The target is a Knr4/Smi1-like domain-containing protein from Pseudomonadota, possibly one domain of the full protein, and the starting design is a 64-residue helical minibinder. All structures here are computer models, and every effect on binding is predicted from those models rather than measured.

Target sequence: MNSELIKYLHSVYPELPIDLGYMKGYSDEEIGKIEHLYDIKVKDQLYDFLTSIGRCSGGLFGDDPLFFYRNGQTVRGNILYQDALRDELPSIQEYNLRKQKALFISVESYTQYFFLLTESDDPNRVYQYDENEETIEATDWDLKNYLRYIVNVYTRNYKIKAPFNESGELIII

Starting design: SRARRDEIIDIAVEALDERLDRAIEDGADADDEDEVLKALVDIIRDIRRAMRSTGDIEALREAL

This is the structural model for those sequences.
């Protein structure tokens, strides 16, 4: 578990109850399975995140807006959802984007999709796909700053705090 | 649109499930996670190819 990452995320909302005993990530072997199933590369901040809290965040995150903690979604559905979204990143001009192995991490306001380019020169950069305007823009967030923003905006504004055990699964069929 | 995406995903998930079921019936050990994973990866690769090569839902349904 990367305690520096956890401290960094928690620092934006120090009074948020969290439980380290519920924090669960993926092993290095399981990271290899994720890379294979989702056709991505897991390195840098994404690696730190997935190996620390990718299954369960111990209360830092709920099931919205991040895709990682949605227990009502099957792994098969998750994989194919990623593929459908990749094909919408229009796309044709996006030969480059396919080789850069996008991973979608969240949807905000039903129309704003955020993603990483996991095999690019800046694998930590968060990009925003606006489904309505059909635009793609690099944001000013890297992954850990984006995750911290999610704690500060979504987790802080939950009427009922996210349960410590809110969890998801990327690889168990 | 979201509705179109959801329909594409539903078609693809149904095809994935059918092909995985068939692979298991044809001899993959359902309790062997490595065999199931290998079959799943192969099936996903084929479905990805179909999704990328078709432009509409009817063409996708026909390809799968």
């Amino acid at each position: 578990m990367n305690s520096e990452l956890i401290k960094y995320l928690h620092s934006v909302y120090p009074e948020l109850p969290i439980d380290l005993g519920y924090m669960k990530g993926y092993s290095d072997e399981e990271i290899g399975k994720i890379e294979h199933l989702y056709d991505i590369k897991v390195k840098d901040q994404l690696y730190d995140f997935l190996t620390s809290i990718g299954r369960c965040s111990g209360g830092l995150f709920g099931d919205d807006p991040l895709f990682f903690y949605r227990n009502g979604q099957t792994v098969r559905g998750n994989i194919l959802y990623q593929d459908a979204l990749r094909d919408e990143l229009p796309s044709i001009q996006e030969y480059n984007l396919r080789k850069q192995k996008a991973l979608f991490i969240s949807v905000e306001s039903y129309t704003q999709y955020f993603f990483l380019l996991t095999e690019s020169d800046d694998p930590n950069r968060v990009y925003q796909y606006d489904e309505n305007e059909e635009t793609i823009e690099a944001t000013d967030w890297d992954l850990k700053n984006y995750l911290r923003y999610i704690v500060n905006v979504y987790t802080r504004n939950y009427k009922i705090k996210a349960p410590f055990n809110e969890s998801g699964e990327l690889i168990i069929i | 649109s979201r509705a179109r995406r959801d329909e594409i995903i539903d078609i693809a998930v149904e095809a994935l499930d059918e092909r995985l079921d068939r692979a298991i019936e044809d001899g993959a050990d359902a309790d062997d996670e490595d065999e199931v994973l290998k079959a799943l990866v192969d099936i996903i690769r084929d479905i990805r190819r179909a999704m990328r090569s078709t432009g509409d839902i009817e063409a996708l349904r026909e390809a799968l």

The binder sits with two helices against a mostly helical face of the target. On its first helix, Arg5 reaches the target's Glu88, Glu131 and Tyr113, while Ile9, Ala12, Val13, Leu16 and Asp17 follow the target helix bearing Arg76, Leu80, Tyr81 and Ala84. On its second, Leu37, Leu40, Val41 and Ile44 meet the target's Lys33, His36, Leu37, Ile79 and Ile173. Farther along, binder Arg48 and Met51 lie by target Asp83, and binder Arg52 by target Arg98. Each mutant is made from the running best and compared with it, and all substitutions are in the binder.

## Mutant 1: position 47

The substitution p.Ile47Met changes a second-helix residue that grazes target Leu80. Predicted binding is essentially unchanged, and the starting design remains the running best. Methionine makes the same faint contact, so this edge position seems to accept either hydrophobic shape.

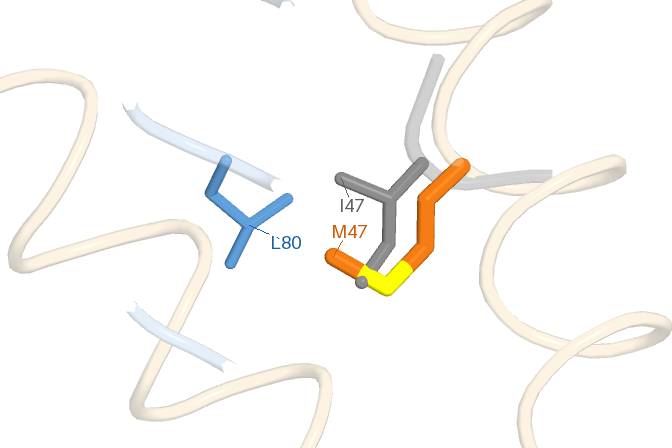
Close-up of p.Ile47Met beside target Leu80, with the old side chain gray, the new one orange and target residues blue. Throughout, dashed lines are the polar contacts of just the one model drawn; the text follows the consensus of the predictions, so the two can differ.

## Mutant 2: positions 48 and 52

Here p.Arg48Phe comes with p.Arg52Tyr. Arg48 forms a salt bridge with target Asp83 and a hydrogen bond to the backbone of target Leu37, while Arg52 rests against the like-charged target Arg98.

The pair is predicted to diminish binding sharply and is dropped. The model finds no reliable placement for the binder. Phenylalanine can make neither of Arg48's polar bonds, a plausible cause, though the substitutions are not separated.

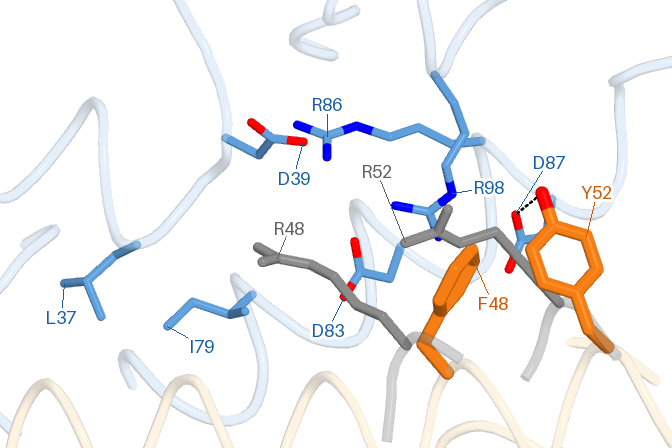
The substitutions p.Arg48Phe and p.Arg52Tyr, with target Leu37, Asp83, Arg86, Asp87 and Arg98.

## Mutant 3: positions 5, 48 and 51

This mutant combines p.Arg5Phe, p.Arg48His and p.Met51Lys. Arg5 pairs with target Glu88 and Glu131, Arg48 pairs with target Asp83, and Met51 lies against target Asp83 and Ala84.

Predicted affinity falls steeply, and the mutant is set aside. Its docking is uncertain. Removing arginines that face acidic groups on both helices probably outweighs anything the lysine offers.

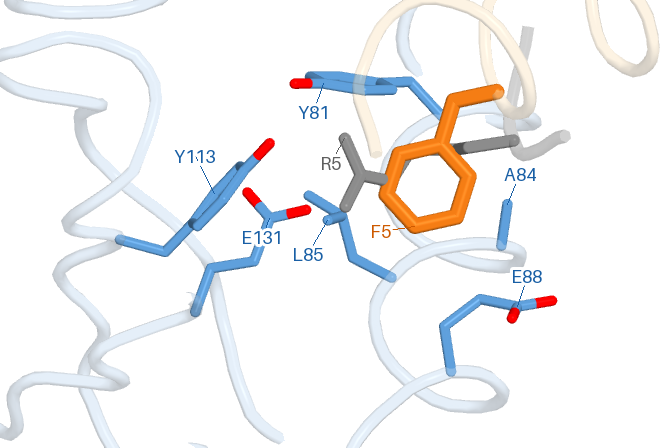
The substitution p.Arg5Phe among target Tyr81, Leu85, Glu88, Tyr113 and Glu131.

## Mutant 4: positions 16, 20 and 48

The substitutions are p.Leu16Ala, p.Leu20Glu and p.Arg48Lys. Leu16 covers target Arg76 and Leu80, Leu20 brushes that same arginine, and Arg48 bonds to the target's Asp83 and Leu37 backbone.

This is a poorer predicted binder and is not kept. No dependable complex emerges. Lysine preserves the charge but lacks arginine's broad hydrogen-bonding head, and the other changes remove hydrophobic surface, so either loss could matter.

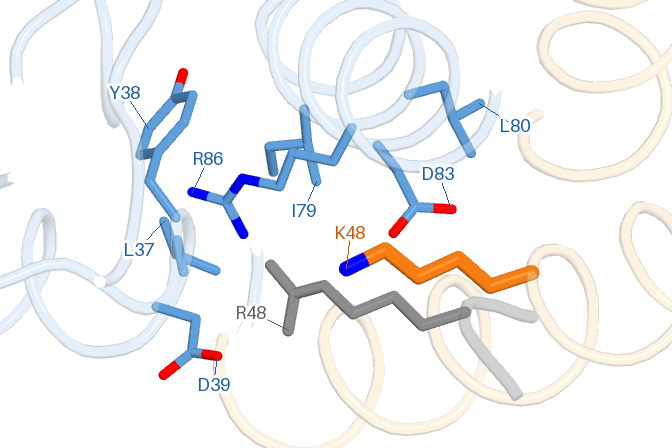
The substitution p.Arg48Lys near target Leu37, Asp39, Asp83 and Arg86.

## Mutant 5: positions 38 and 51

On the second helix, p.Lys38Glu accompanies p.Met51Arg. Lys38 has no lasting contact with the target, whereas Met51 touches target Asp83 and Ala84.

The mutant is predicted to bind better and becomes the running best. Arg51 forms a salt bridge with target Asp87 and a hydrogen bond to the backbone of target Asp83. Binder Arg52 also pairs with that Asp87, although Arg48 loses its backbone bond. Glu38 makes no steady contact, so charge matching at position 51 is the likelier explanation, but it is not tested alone.

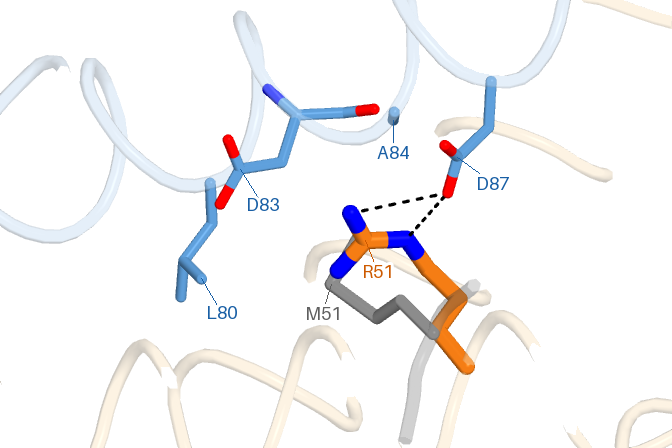
The substitution p.Met51Arg with target Leu80, Asp83, Ala84 and Asp87.

## Mutant 6: position 51

With p.Arg51Tyr, an aromatic ring replaces the arginine bonded to target Asp83 and Asp87. Predicted affinity falls a long way, so Arg51 stays. Tyrosine only skims target Asp87, with no salt bridge or backbone bond. This single change suggests that the acidic patch favors a long, positive hydrogen-bond donor.

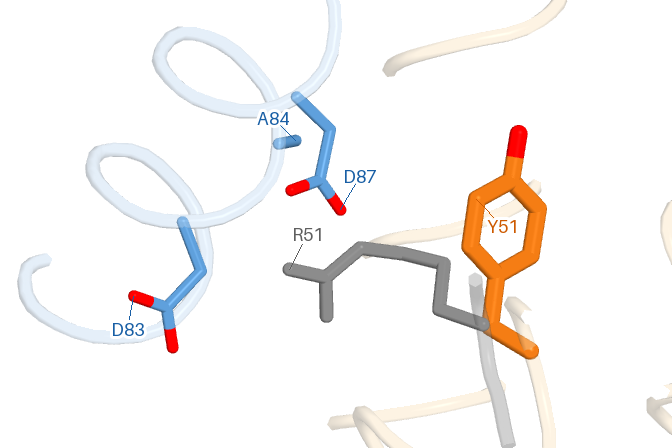
The substitution p.Arg51Tyr beside target Asp83, Ala84 and Asp87.

## Mutant 7: position 33

The substitution p.Glu33Asp shortens a second-helix side chain that forms a salt bridge with target Lys33. The mutant is predicted to bind about as well, and the running best stands. Aspartate no longer holds the lysine, which implies that this bridge contributes little.

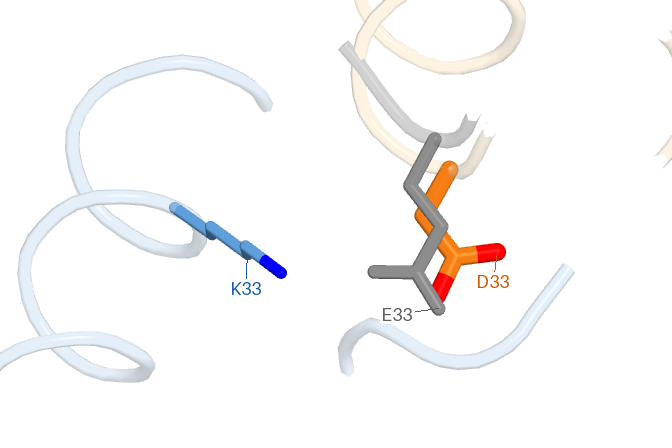
The substitution p.Glu33Asp opposite target Lys33.

## Mutant 8: positions 2 and 51

Next, p.Arg2Val is paired with p.Arg51Trp. Arg2, near the start of the first helix, lightly touches target Tyr110 and Glu131, while Arg51 bonds to target Asp83 and Asp87.

Together they are predicted to diminish binding, and neither is retained. Val2 just reaches target Glu131. Trp51 lies against target Asp83 and Ala84 without arginine's polar bonds, and binder Arg52 also loses its bridge to target Asp87. Lost charge pairing probably contributes, though the contacts do not explain why tyrosine fares worse still.

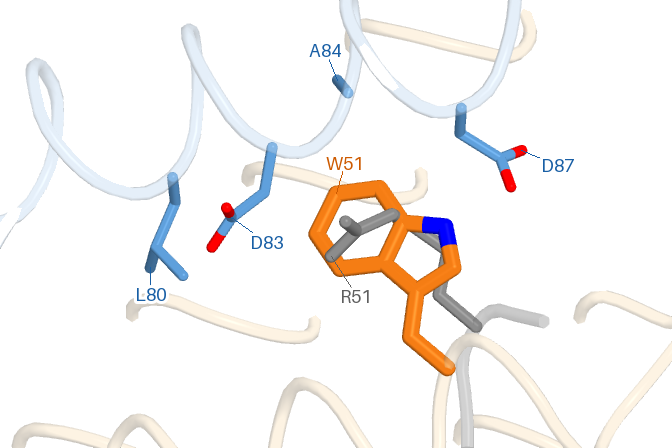
The substitution p.Arg51Trp with target Leu80, Asp83, Ala84 and Asp87.

## Mutant 9: position 12

In p.Ala12Ser, a hydroxyl is added to a small first-helix residue resting on target Leu80. Predicted affinity holds roughly level, and alanine stays. Serine keeps the contact, apparently being small enough to occupy the same space.

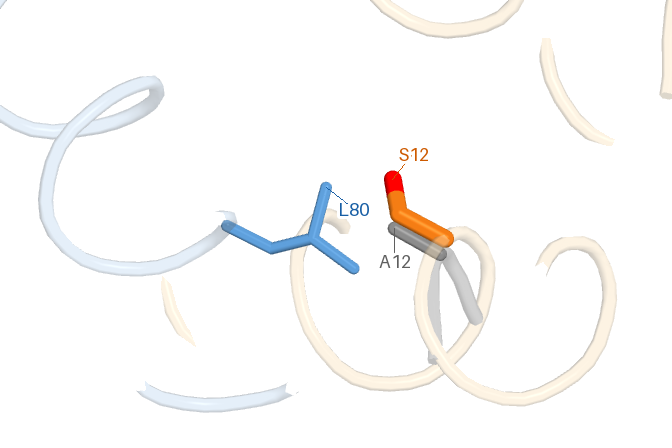
The substitution p.Ala12Ser against target Leu80.

## Mutant 10: positions 16, 37 and 52

This mutant carries p.Leu16Ile, p.Leu37Val and p.Arg52His. Binder Leu16 contacts target Arg76 and Leu80, binder Leu37 contacts target His36 and Leu37, and binder Arg52 pairs with target Asp87.

It is predicted to bind worse and is discarded. Ile16 keeps the same partners, but the shorter Val37 misses target His36, and His52 offers target Asp87 a hydrogen bond in place of a salt bridge. Several modest losses may add up.

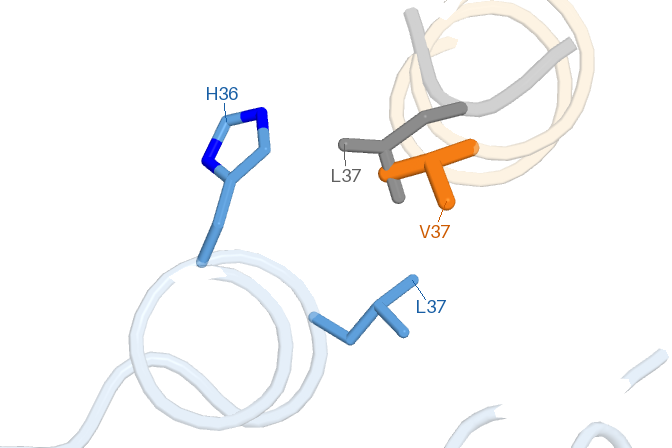
The substitution p.Leu37Val beside target His36 and Leu37.

## Mutant 11: positions 5, 9 and 48

Here p.Arg5Met, p.Ile9Tyr and p.Arg48Leu are made together. Arg5 bonds to target Glu88, Glu131 and Tyr113, Ile9 fits against target Tyr81 and Ala84, and Arg48 pairs with target Asp83.

The result is a much poorer predicted binder, and the running best is unchanged. The model cannot settle on an arrangement. Neutral side chains cannot replace the arginines' salt bridges, and tyrosine may also crowd position 9.

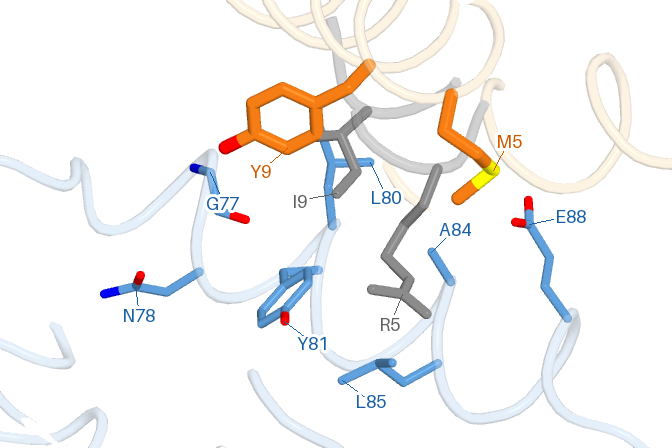
The substitutions p.Arg5Met and p.Ile9Tyr with target Leu80, Tyr81, Ala84, Leu85 and Glu88.

## Mutant 12: positions 2 and 20

The substitutions p.Arg2Val and p.Leu20Gln flank the first helix's contact surface. Arg2 grazes target Tyr110 and Glu131, and Leu20 grazes target Arg76.

Predicted affinity falls heavily, and both are dropped. The binder has no well-defined position, which such light contacts do not explain. Val2 still allows docking in mutant 8, so Leu20 may help support the binder's own fold, but this is untested.

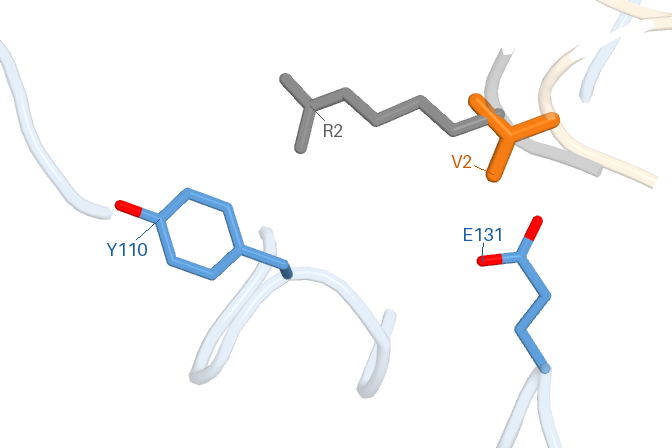
The substitution p.Arg2Val near target Tyr110 and Glu131.

## Mutant 13: positions 37 and 51

This mutant joins p.Leu37Ala to p.Arg51Leu. Binder Leu37 lies against target His36 and Leu37, while binder Arg51 engages target Asp83 and Asp87.

The combination is predicted to bind far worse and is not carried forward. No trustworthy docking is found. Losing hydrophobic contact at one end of the helix and charge pairing at the other could loosen its whole length.

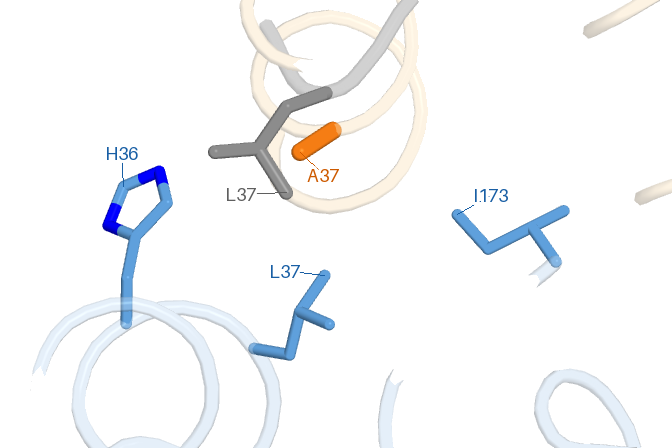
The substitution p.Leu37Ala with target His36, Leu37 and Ile173.

## Mutant 14: position 40

The substitution p.Leu40Ala trims a second-helix side chain that presses against target Leu37 and Ile173. It is predicted to boost binding greatly, giving a new running best.

Alanine only brushes target Ile173. Binder Arg51 now lies snugly against target Asp87, while binder Glu33 and Leu37 lose their contacts with target Lys33 and His36, respectively. Leucine may be too bulky here, with its removal letting the helix seat more comfortably. A side chain that touches the target is not necessarily helping.

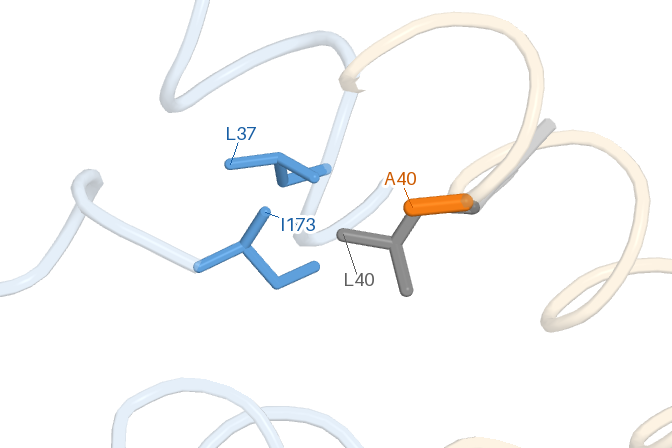
The substitution p.Leu40Ala beside target Leu37 and Ile173.

## Mutant 15: positions 6 and 40

Now p.Asp6Glu comes with p.Ala40Ile. Asp6, on the first helix, makes no steady target contact, and Ala40 lightly touches target Ile173.

Predicted affinity falls, so neither is adopted. Glu6 also stays clear of the target. Ile40 makes fuller contact with target Ile173, but binder Arg51 loses its close fit against target Asp87. This reverses the shift seen with alanine and is consistent with crowding at position 40.

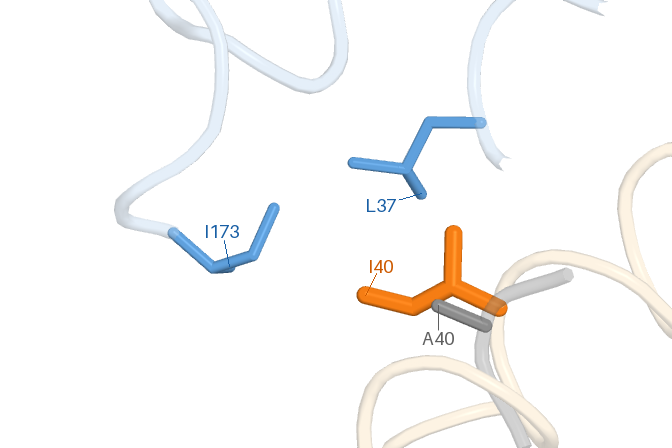
The substitution p.Ala40Ile with target Leu37 and Ile173.

## Mutant 16: positions 9, 31 and 50

The substitutions are p.Ile9Val, p.Asp31Asn and p.Ala50Ile. Ile9 touches target Tyr81 and Ala84. Neither Asp31, in a loop, nor Ala50, on the second helix, has a persistent target contact.

This is a better predicted binder and takes over as the running best. Val9 keeps only target Tyr81, Asn31 and Ile50 remain off the interface, and binder Arg51 lies less closely against target Asp87. The contacts do not account for the gain, and no one substitution can be credited.

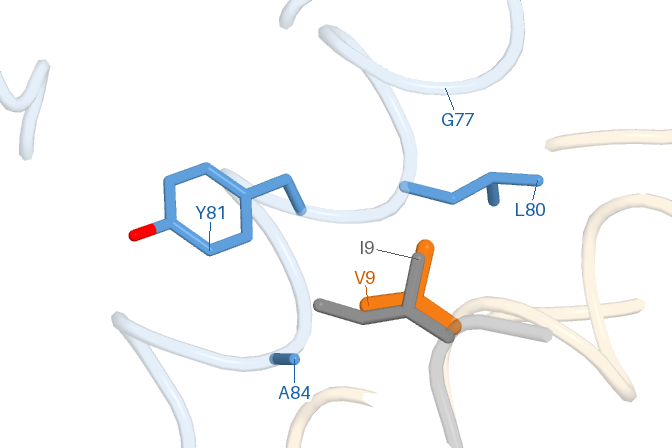
The substitution p.Ile9Val among target Gly77, Leu80, Tyr81 and Ala84.

## Mutant 17: positions 5, 9 and 12

The first helix receives p.Arg5Ile, p.Val9Gly and p.Ala12Met. Arg5 bonds to target Glu88, Glu131 and Tyr113, Val9 meets target Tyr81, and Ala12 meets target Leu80.

The set is predicted to diminish binding severely and is rejected. Ile5 touches target Ala84, Leu85 and Glu88 without polar bonds, Gly9 hardly reaches the target, and Met12 spans target Leu80 and Ala84. Binder Arg4 and Arg51 now pair with target Glu88, suggesting a shifted fit that fails to replace Arg5's network. Glycine may also weaken the helix.

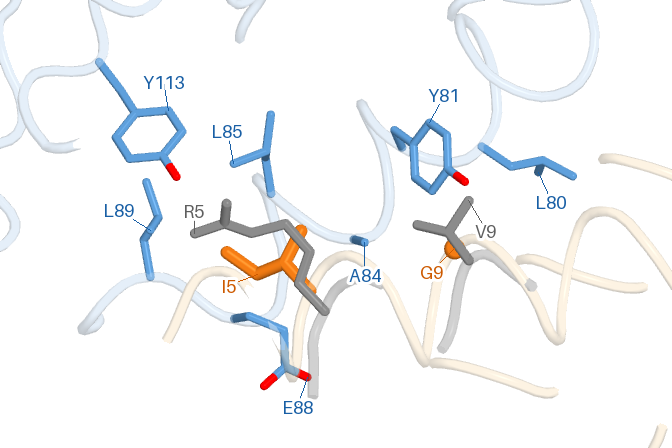
The substitutions p.Arg5Ile and p.Val9Gly with target Tyr81, Ala84, Leu85, Glu88 and Tyr113.

## Mutant 18: position 40

This time p.Ala40Ile is made alone, in a running best where Ala40 sits against target Ile173. The mutant is predicted to bind much worse, and alanine stays. The model gives no convincing complex. With the substitution isolated, limited room is the likely reason, in keeping with the results for leucine and the earlier isoleucine.

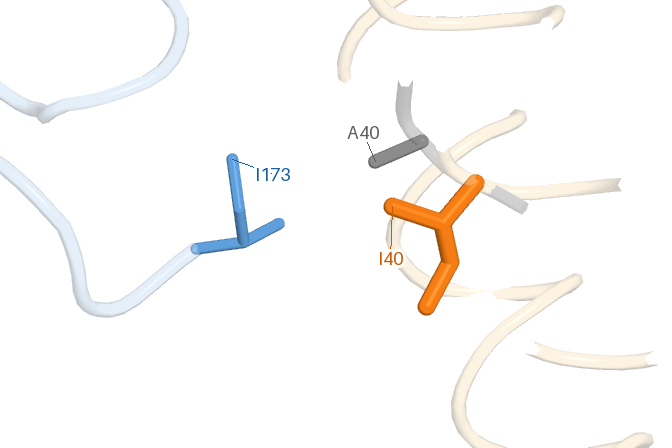
The substitution p.Ala40Ile, laid onto the earlier design's pose beside target Ile173.

## The resulting design

The overall best is mutant 16, which carries p.Ile9Val, p.Asp31Asn, p.Lys38Glu, p.Leu40Ala, p.Ala50Ile and p.Met51Arg. It is predicted to bind far better than the starting design, and its interface is modelled with confidence.

Final sequence: SRARRDEIVDIAVEALDERLDRAIEDGADANDEDEVLEAAVDIIRDIRRIRRSTGDIEALREAL

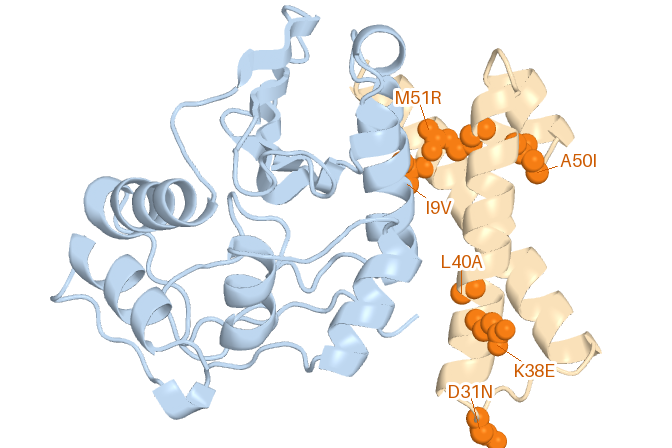
The whole final complex, with the target pale blue, the binder pale orange and the side chains that differ from the start as orange spheres.

## What this target wants

The predictions favor arginines facing the target's acidic groups: binder Arg5 at Glu88 and Glu131, Arg48 at Asp83, and Arg51 at Asp87 and the Asp83 backbone. The evidence is most direct for position 51, since positions 5 and 48 change only alongside others.

Between these, the models favor modest aliphatic side chains. Binder Val9, Ala12, Val13 and Leu16 cover target Tyr81 and Leu80, while binder Leu37, Val41 and Ile44 meet target His36, Leu37 and Ile79. Position 40 does best with a small residue, alanine, opposite target Ile173. Binder Asp17 and Asp34 add charge pairs with target Arg76 and Lys33, though neither is varied. Conservative changes at binder positions 12, 33 and 47 make little predicted difference.

The predictions argue against bulk at position 40, against aromatic or aliphatic replacements for the arginines at 5, 48 and 51, and, more tentatively, against shortening binder Leu37 or making binder Leu20 polar.